Fitting a minibinder to the Spo0A C-terminal domain

The surface this binder covers is mostly helical, with a little loop, and mixes charged, polar and hydrophobic side chains. It belongs to the sporulation initiation factor Spo0A C-terminal domain-containing protein of Flavonifractor plautii.

Target sequence: MTNFTLSPTFDAANASQKAELLLRRLGVRRNLVGFDYTVYMSVQVAANPSSLQLITKRLYRETAKQFHTTSIAVERAVRTVIGDCWKLEDHSLLDTLAGRRLTRSPSNSVFIDLVAGYLRYPLS

Starting binder, 94 residues: SEYEELLEEAKEELLERLREAFAERGISAEIQENIIIAVEILAGFDDFEEFEEDIEELREMLTKQGLGEELREPLENFEKAWKKMIEKREAERQ

Modelled complex:
Amino acid sequence: MTNFTLSPTFDAANASQKAELLLRRLGVRRNLVGFDYTVYMSVQVAANPSSLQLITKRLYRETAKQFHTTSIAVERAVRTVIGDCWKLEDHSLLDTLAGRRLTRSPSNSVFIDLVAGYLRYPLS
Amino acid sequence: SEYEELLEEAKEELLERLREAFAERGISAEIQENIIIAVEILAGFDDFEEFEEDIEELREMLTKQGLGEELREPLENFEKAWKKMIEKREAERQ
């Protein structure tokens, strides 16, 4: 049971842990390099939602700097994470996060937004 | 702007040449998608230093597929168009 009832206060202290647990529940292999990238990006978007609008101009680049890689590699690695979630025959948890039944695999920005939303408004 | 249109034209020529090369070489769908998306990411950059780092990765991806020389000219044209667009934008901000 959560105690958040009015204006949610973003809790950066455990947001990364929550994102990690969610990705594991979604079926993402922990050994994918994109696992950590997705956690980082989702925490950034949860803390500052406007950063999602700049995913190609800033968010991939900031993640690439954080992990000493390239924006191209970050984008590819996040797509691989989404692939793990999508190849489960039952992607009902992903549908629940989206609030609807998904008929196509989500884009990187849609997926990051779903995870960031979860971090801002934890389920009970 | 006229430079944004020229960049779009150079990008589309590069993509067309890539698709032709992919069809001839039987390159896997996964690798094709990675290369195409890399071109789109590069087209959206607005920073010379970060563009230079990422375009080197695209060159390496093409070289691994044996496409480095075949795509050299359209890649150079794309890079040139991108740089001209950025230089124009920076000049207009001054």

Every structure here, like every gain or loss, is a computational estimate rather than a measurement. Each step changes the parent, meaning the best binder so far. The first parent is the starting design, which cannot be placed reliably on the target.

How do E to G at position 33, N to E at position 34 and L to I at position 67 alter the interaction with the target?

Prediction: The interaction is diminished, and the parent stays. The first two changes sit in the binder's second helix, the other in its fourth. Neither design has a dependable pose, so contacts cannot explain the loss.

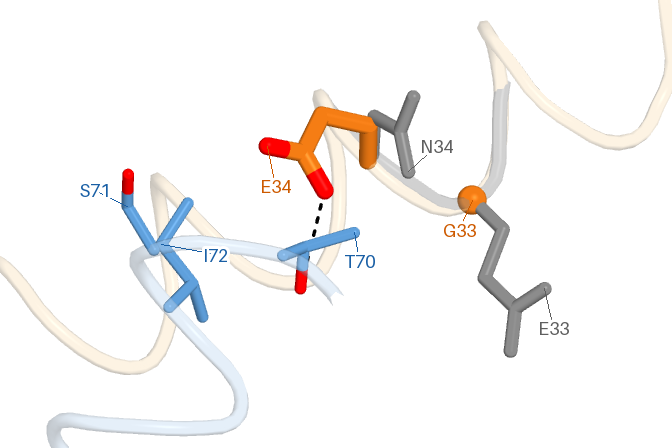
N to E at position 34 and E to G at position 33, with the old binder laid onto the new pose: old side chains gray, new ones orange, and target T70, S71 and I72 blue. Only one of the repeated predictions is pictured each time, with dashes for its possible hydrogen bonds; the discussion ignores those that don't recur across predictions.

How do N to E at position 34 and L to F at position 58 affect affinity?

Prediction: They probably raise it, and this variant becomes the parent. A credible pose appears, with binder E34 forming a salt bridge to target R76, while F58 in the binder's third helix only grazes target I72. The charge pair, which asparagine cannot form, is a plausible contributor, but neither change is tested alone.

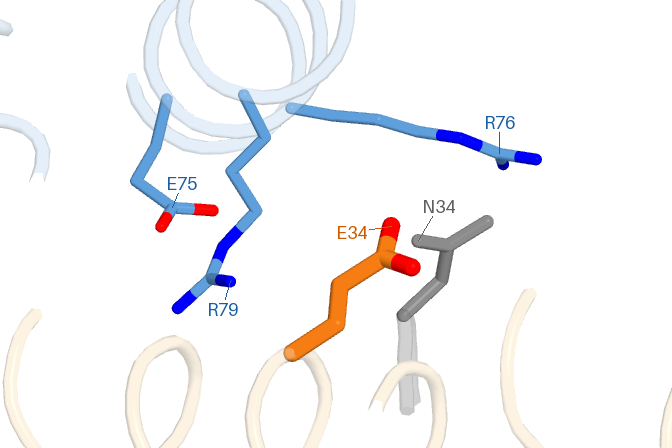
N to E at position 34, with target E75, R76 and R79.

Is E to G at position 33, on its own, a downgrade from the parent?

Prediction: Yes, a large one. Binder E33 lies against target R79 in a salt bridge. Glycine leaves no reliable pose, probably because it gives up that side chain and may also loosen the helix.

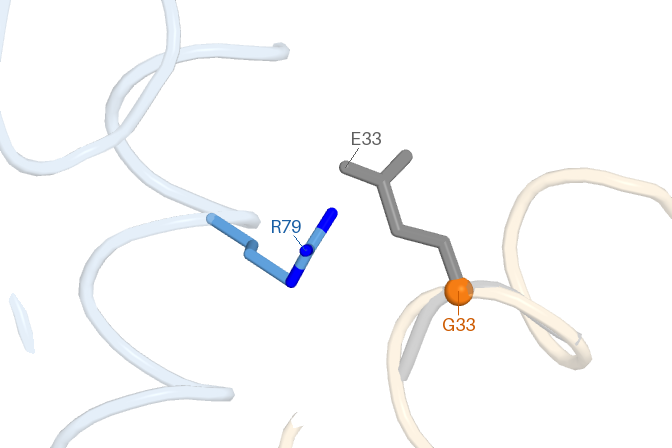
E to G at position 33, laid onto the parent's pose, with target R79.

Would I to R at position 37, E to D at position 50 and E to N at position 57 make the binder better?

Prediction: Probably not; it looks far worse. In the parent, I37 rests on target E75, E57 rests on target I72, and E50 lies along target R61 while pairing with target K65. The variant has no clear placement. Shortening both third-helix glutamates may cost reach, though the new arginine could also be responsible.

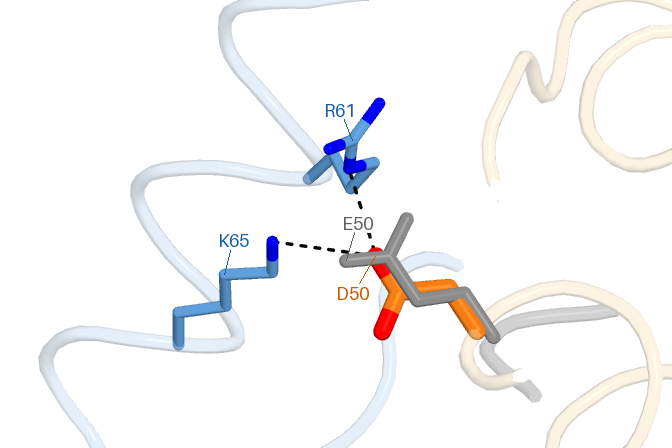
E to D at position 50, with target R61 and K65.

True or false: with L to Y at position 42, F to H at position 45 and F to E at position 58, does the binder hold less tightly?

Prediction: True, far less tightly. Binder L42 and, marginally, F58 meet target I72, while F45 in a binder loop leans on target R61. The pose becomes uncertain, which suggests that these contacts suit nonpolar side chains better.

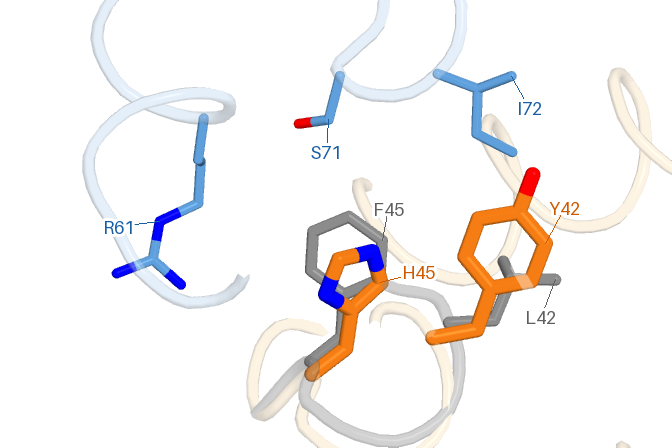
F to H at position 45 and L to Y at position 42, laid onto the parent's pose, with target R61, S71 and I72.

Does D to N at position 54 disrupt association with the target?

Prediction: No, association is strongly promoted, and the change is carried forward. In the binder's third helix, both residues nestle against target T70 and I72 and hydrogen-bond to the backbone of target S71 and I72. Elsewhere, binder E34 gains contact with target R79, and binder E50 loses its salt bridge to target K65. The local contacts do not explain so large a gain. Perhaps a neutral amide is easier to bury than a carboxylate, especially on an already acidic helix.

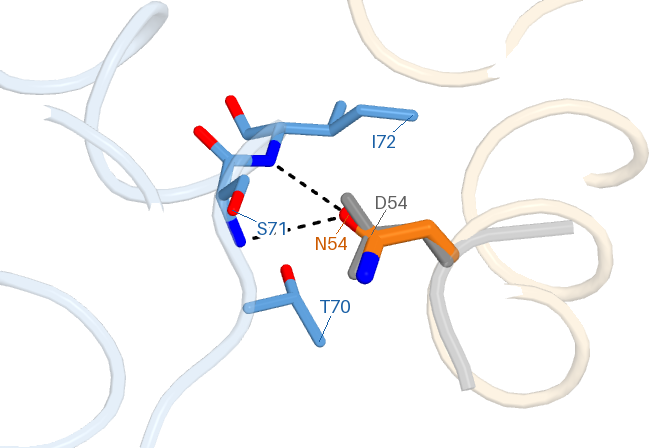
D to N at position 54, with target T70, S71 and I72.

What do E to L at position 33 and D to R at position 46 do to the interaction?

Prediction: It is greatly diminished. Leucine cannot keep the salt bridge to target R79, and the loop position where binder D46 brushes target R61 now carries a like charge. Either could explain why the variant finds no settled pose.

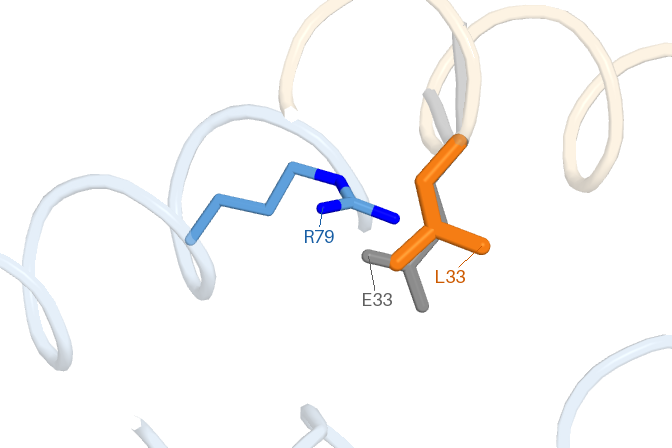
E to L at position 33, laid onto the parent's pose, with target R79.

How does E to G at position 33 affect affinity now that the parent carries N54?

Prediction: It probably lowers it sharply. This time a pose survives, but the packing and salt bridge with target R79 dwindle to a faint touch. Binder E34 also loses its unfavorable closeness to target E75, which evidently does not compensate.

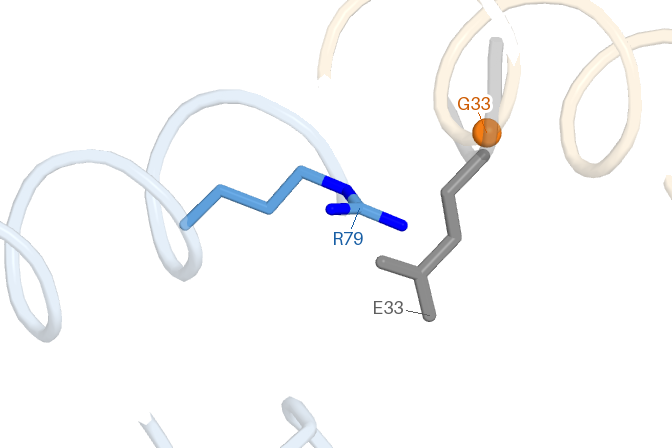
E to G at position 33, with target R79.

Should N to D at position 54, E to D at position 57 and M to Q at position 61 count as a downgrade?

Prediction: Yes, a severe one. Binder D54 keeps the backbone hydrogen bonds but loses its packing against target T70. The shorter D57 trades contact with target I72 and a salt bridge to target R76 for a hydrogen bond to T70. In the same helix, binder M61 skims target I72 and R76, whereas Q61 skims only I72. Undoing the earlier gain at position 54 probably accounts for some of the loss.

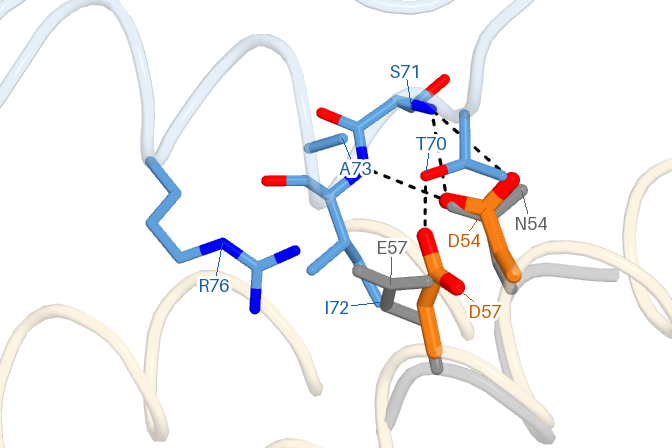
N to D at position 54 and E to D at position 57, with target T70, S71, I72, A73 and R76.

Would I to Y at position 41, D to E at position 46 and E to F at position 50 improve the binder?

Prediction: Probably not; it looks much worse. Binder I41, in the second helix, fits among target T56, Y60, S71, I72 and E75, where tyrosine may be too bulky. Binder D46 is only lightly engaged, but E50 has a salt bridge to target R61 that phenylalanine cannot make. No trustworthy pose remains.

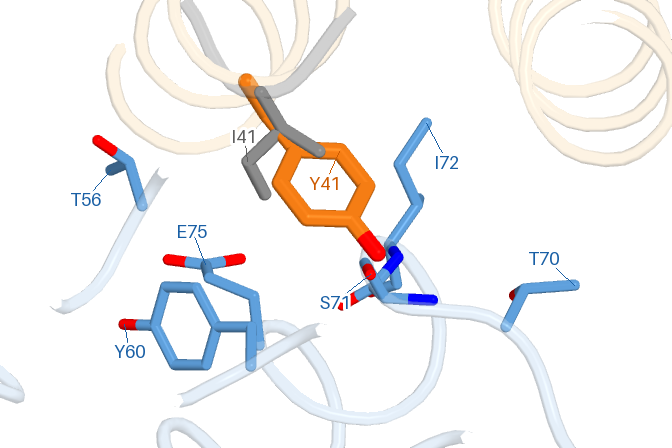
I to Y at position 41, laid onto the parent's pose, with target T56, Y60, T70, S71, I72 and E75.

Is it true that A to Q at position 38 and E to D at position 50 loosen binding?

Prediction: True, and by a wide margin. Binder A38 sits directly against target I72, possibly leaving no room for glutamine, and aspartate may be too short to reach target R61. Without a convincing pose, both ideas remain inferences.

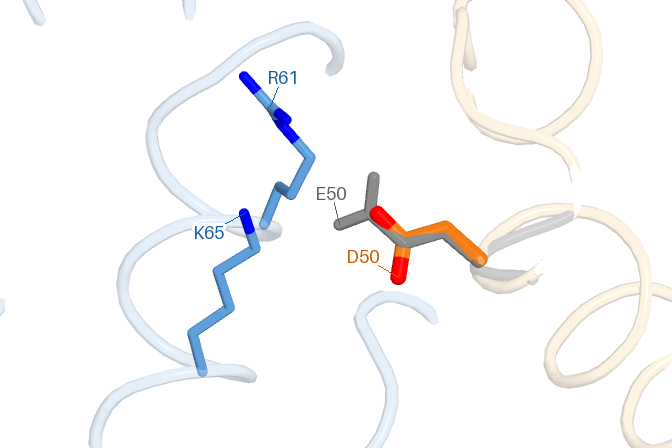
E to D at position 50, laid onto the parent's pose, with target R61 and K65.

Do E to R at position 33, I to K at position 41 and E to R at position 57 disrupt association?

Prediction: Yes, severely. The parent's glutamates pair with target R79 and R76, which would be expected to repel arginines, and lysine brings charge into the snug site of binder I41. The variant cannot be placed with confidence.

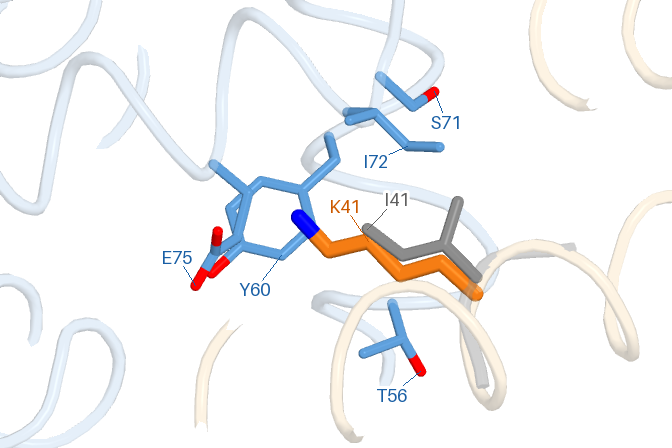
I to K at position 41, laid onto the parent's pose, with target T56, Y60, S71, I72 and E75.

How do I to S at position 41 and E to W at position 50 alter the interaction?

Prediction: It is much weaker. Serine probably leaves a gap where isoleucine meets target Y60 and its neighbors, and tryptophan offers target R61 no opposite charge. The pose is no longer well defined.

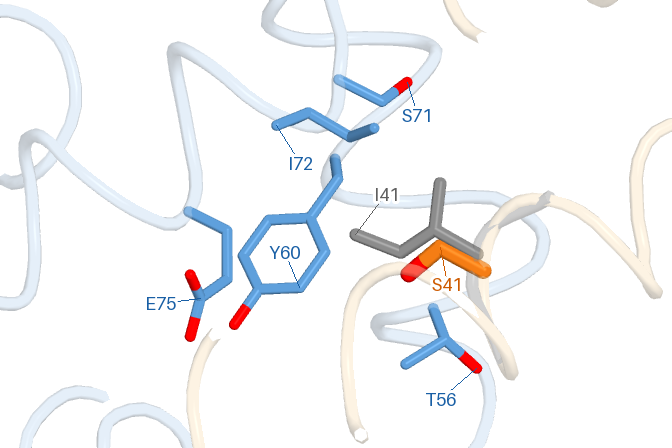
I to S at position 41, laid onto the parent's pose, with target T56, Y60, S71, I72 and E75.

What happens to affinity with E to M at position 33, I to R at position 41 and D to E at position 46?

Prediction: It probably falls steeply. Position 46 stays acidic, but methionine cannot form a salt bridge with target R79, and arginine seems a poor match for the space binder I41 fills. No dependable pose emerges to separate these effects.

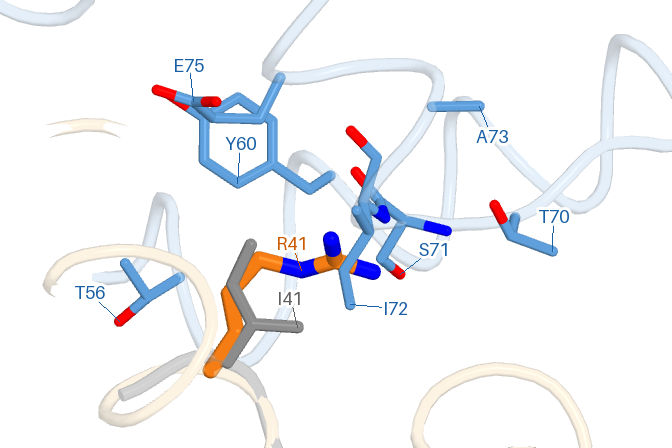
I to R at position 41, laid onto the parent's pose, with target T56, Y60, T70, S71, I72, A73 and E75.

Are E to Q at position 50 and N to G at position 54 a downgrade?

Prediction: Yes, a major one. Glutamine keeps the length of binder E50 without its charge for target R61, and glycine lacks the amide that can bond to the backbone of target S71 and I72. Either loss might be why the placement becomes unreliable.

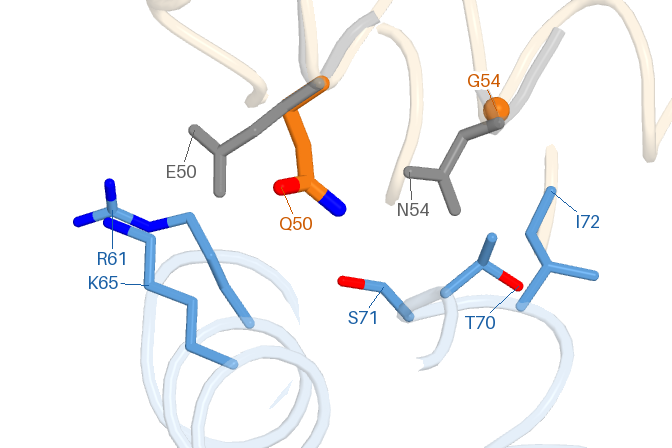
E to Q at position 50 and N to G at position 54, laid onto the parent's pose, with target R61, K65, T70, S71 and I72.

Would E to L at position 33, F to L at position 45 and N to Q at position 54 make a better binder?

Prediction: Probably not; it looks far worse. The acid facing target R79 and the ring against target R61 both disappear, and the longer amide may overshoot the backbone of target S71 and I72. There is no firm pose, and no single change can be blamed.

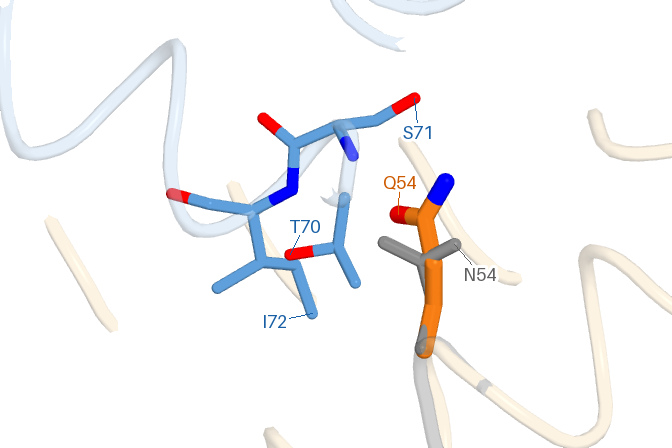
N to Q at position 54, laid onto the parent's pose, with target T70, S71 and I72.

Is it true that E to D at position 30, F to L at position 45 and E to A at position 53 loosen binding?

Prediction: False; binding is tighter, and all three changes are kept. Binder L45 rests on target R61 as phenylalanine does, so a ring appears unnecessary. Binder positions 30 and 53 only graze target R79 and T70, respectively, both before and after, while binder E57 gains contact with T70. That may reflect a closer fit, but the credit cannot be divided.

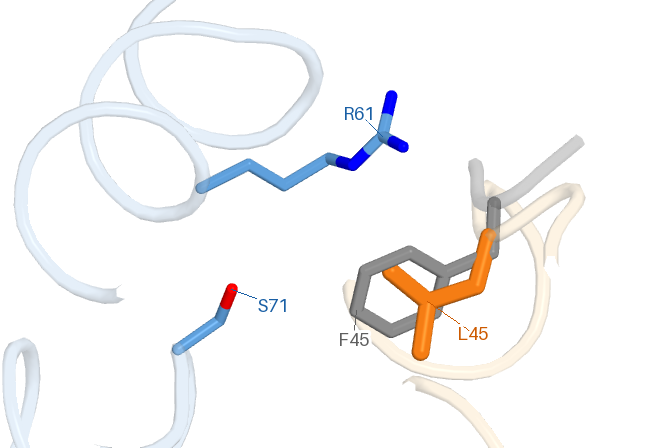
F to L at position 45, with target R61 and S71.

This variant is the best overall, and is predicted to bind far better than the start, with a confidently modelled interface. It carries the new residues D30, E34, L45, A53, N54 and F58.

Final sequence: SEYEELLEEAKEELLERLREAFAERGISADIQEEIIIAVEILAGLDDFEEFEANIEEFREMLTKQGLGEELREPLENFEKAWKKMIEKREAERQ

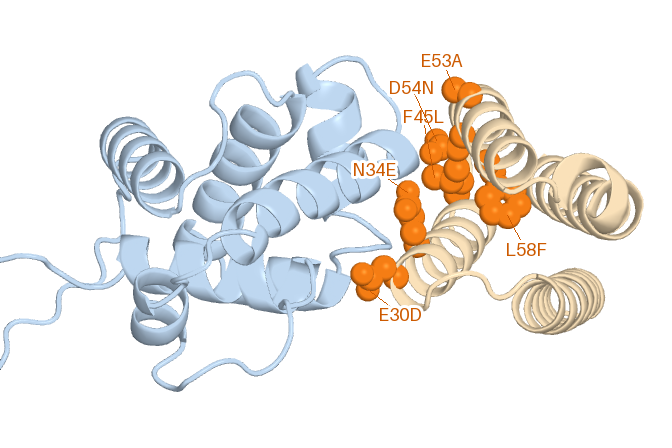
The whole final complex, with the target pale blue, the binder pale orange and the side chains that differ from the start as orange spheres.

The predictions favor a compact nonpolar center on the binder's second helix: I41 against target T56, Y60, S71 and I72, a small A38 against target I72, and I37 along target E75. On the third helix they favor a short, neutral amide at position 54 to bond with the target's backbone, and a full-length glutamate at 57 against target T70 and I72. Around this center, acids meet the target's arginines: binder E33 pairs with R79, binder E34 with R76, and binder D46 and E50 with R61, which also supports the binder's nonpolar L45.

The evidence is clearest for E33 and N54, since those positions are each changed alone. The combined changes suggest, less surely, avoiding charged, tiny or bulky residues at binder position 41, a larger residue at 38, shortened or neutralized glutamates at 50 and 57, and positive charges facing the target's arginines.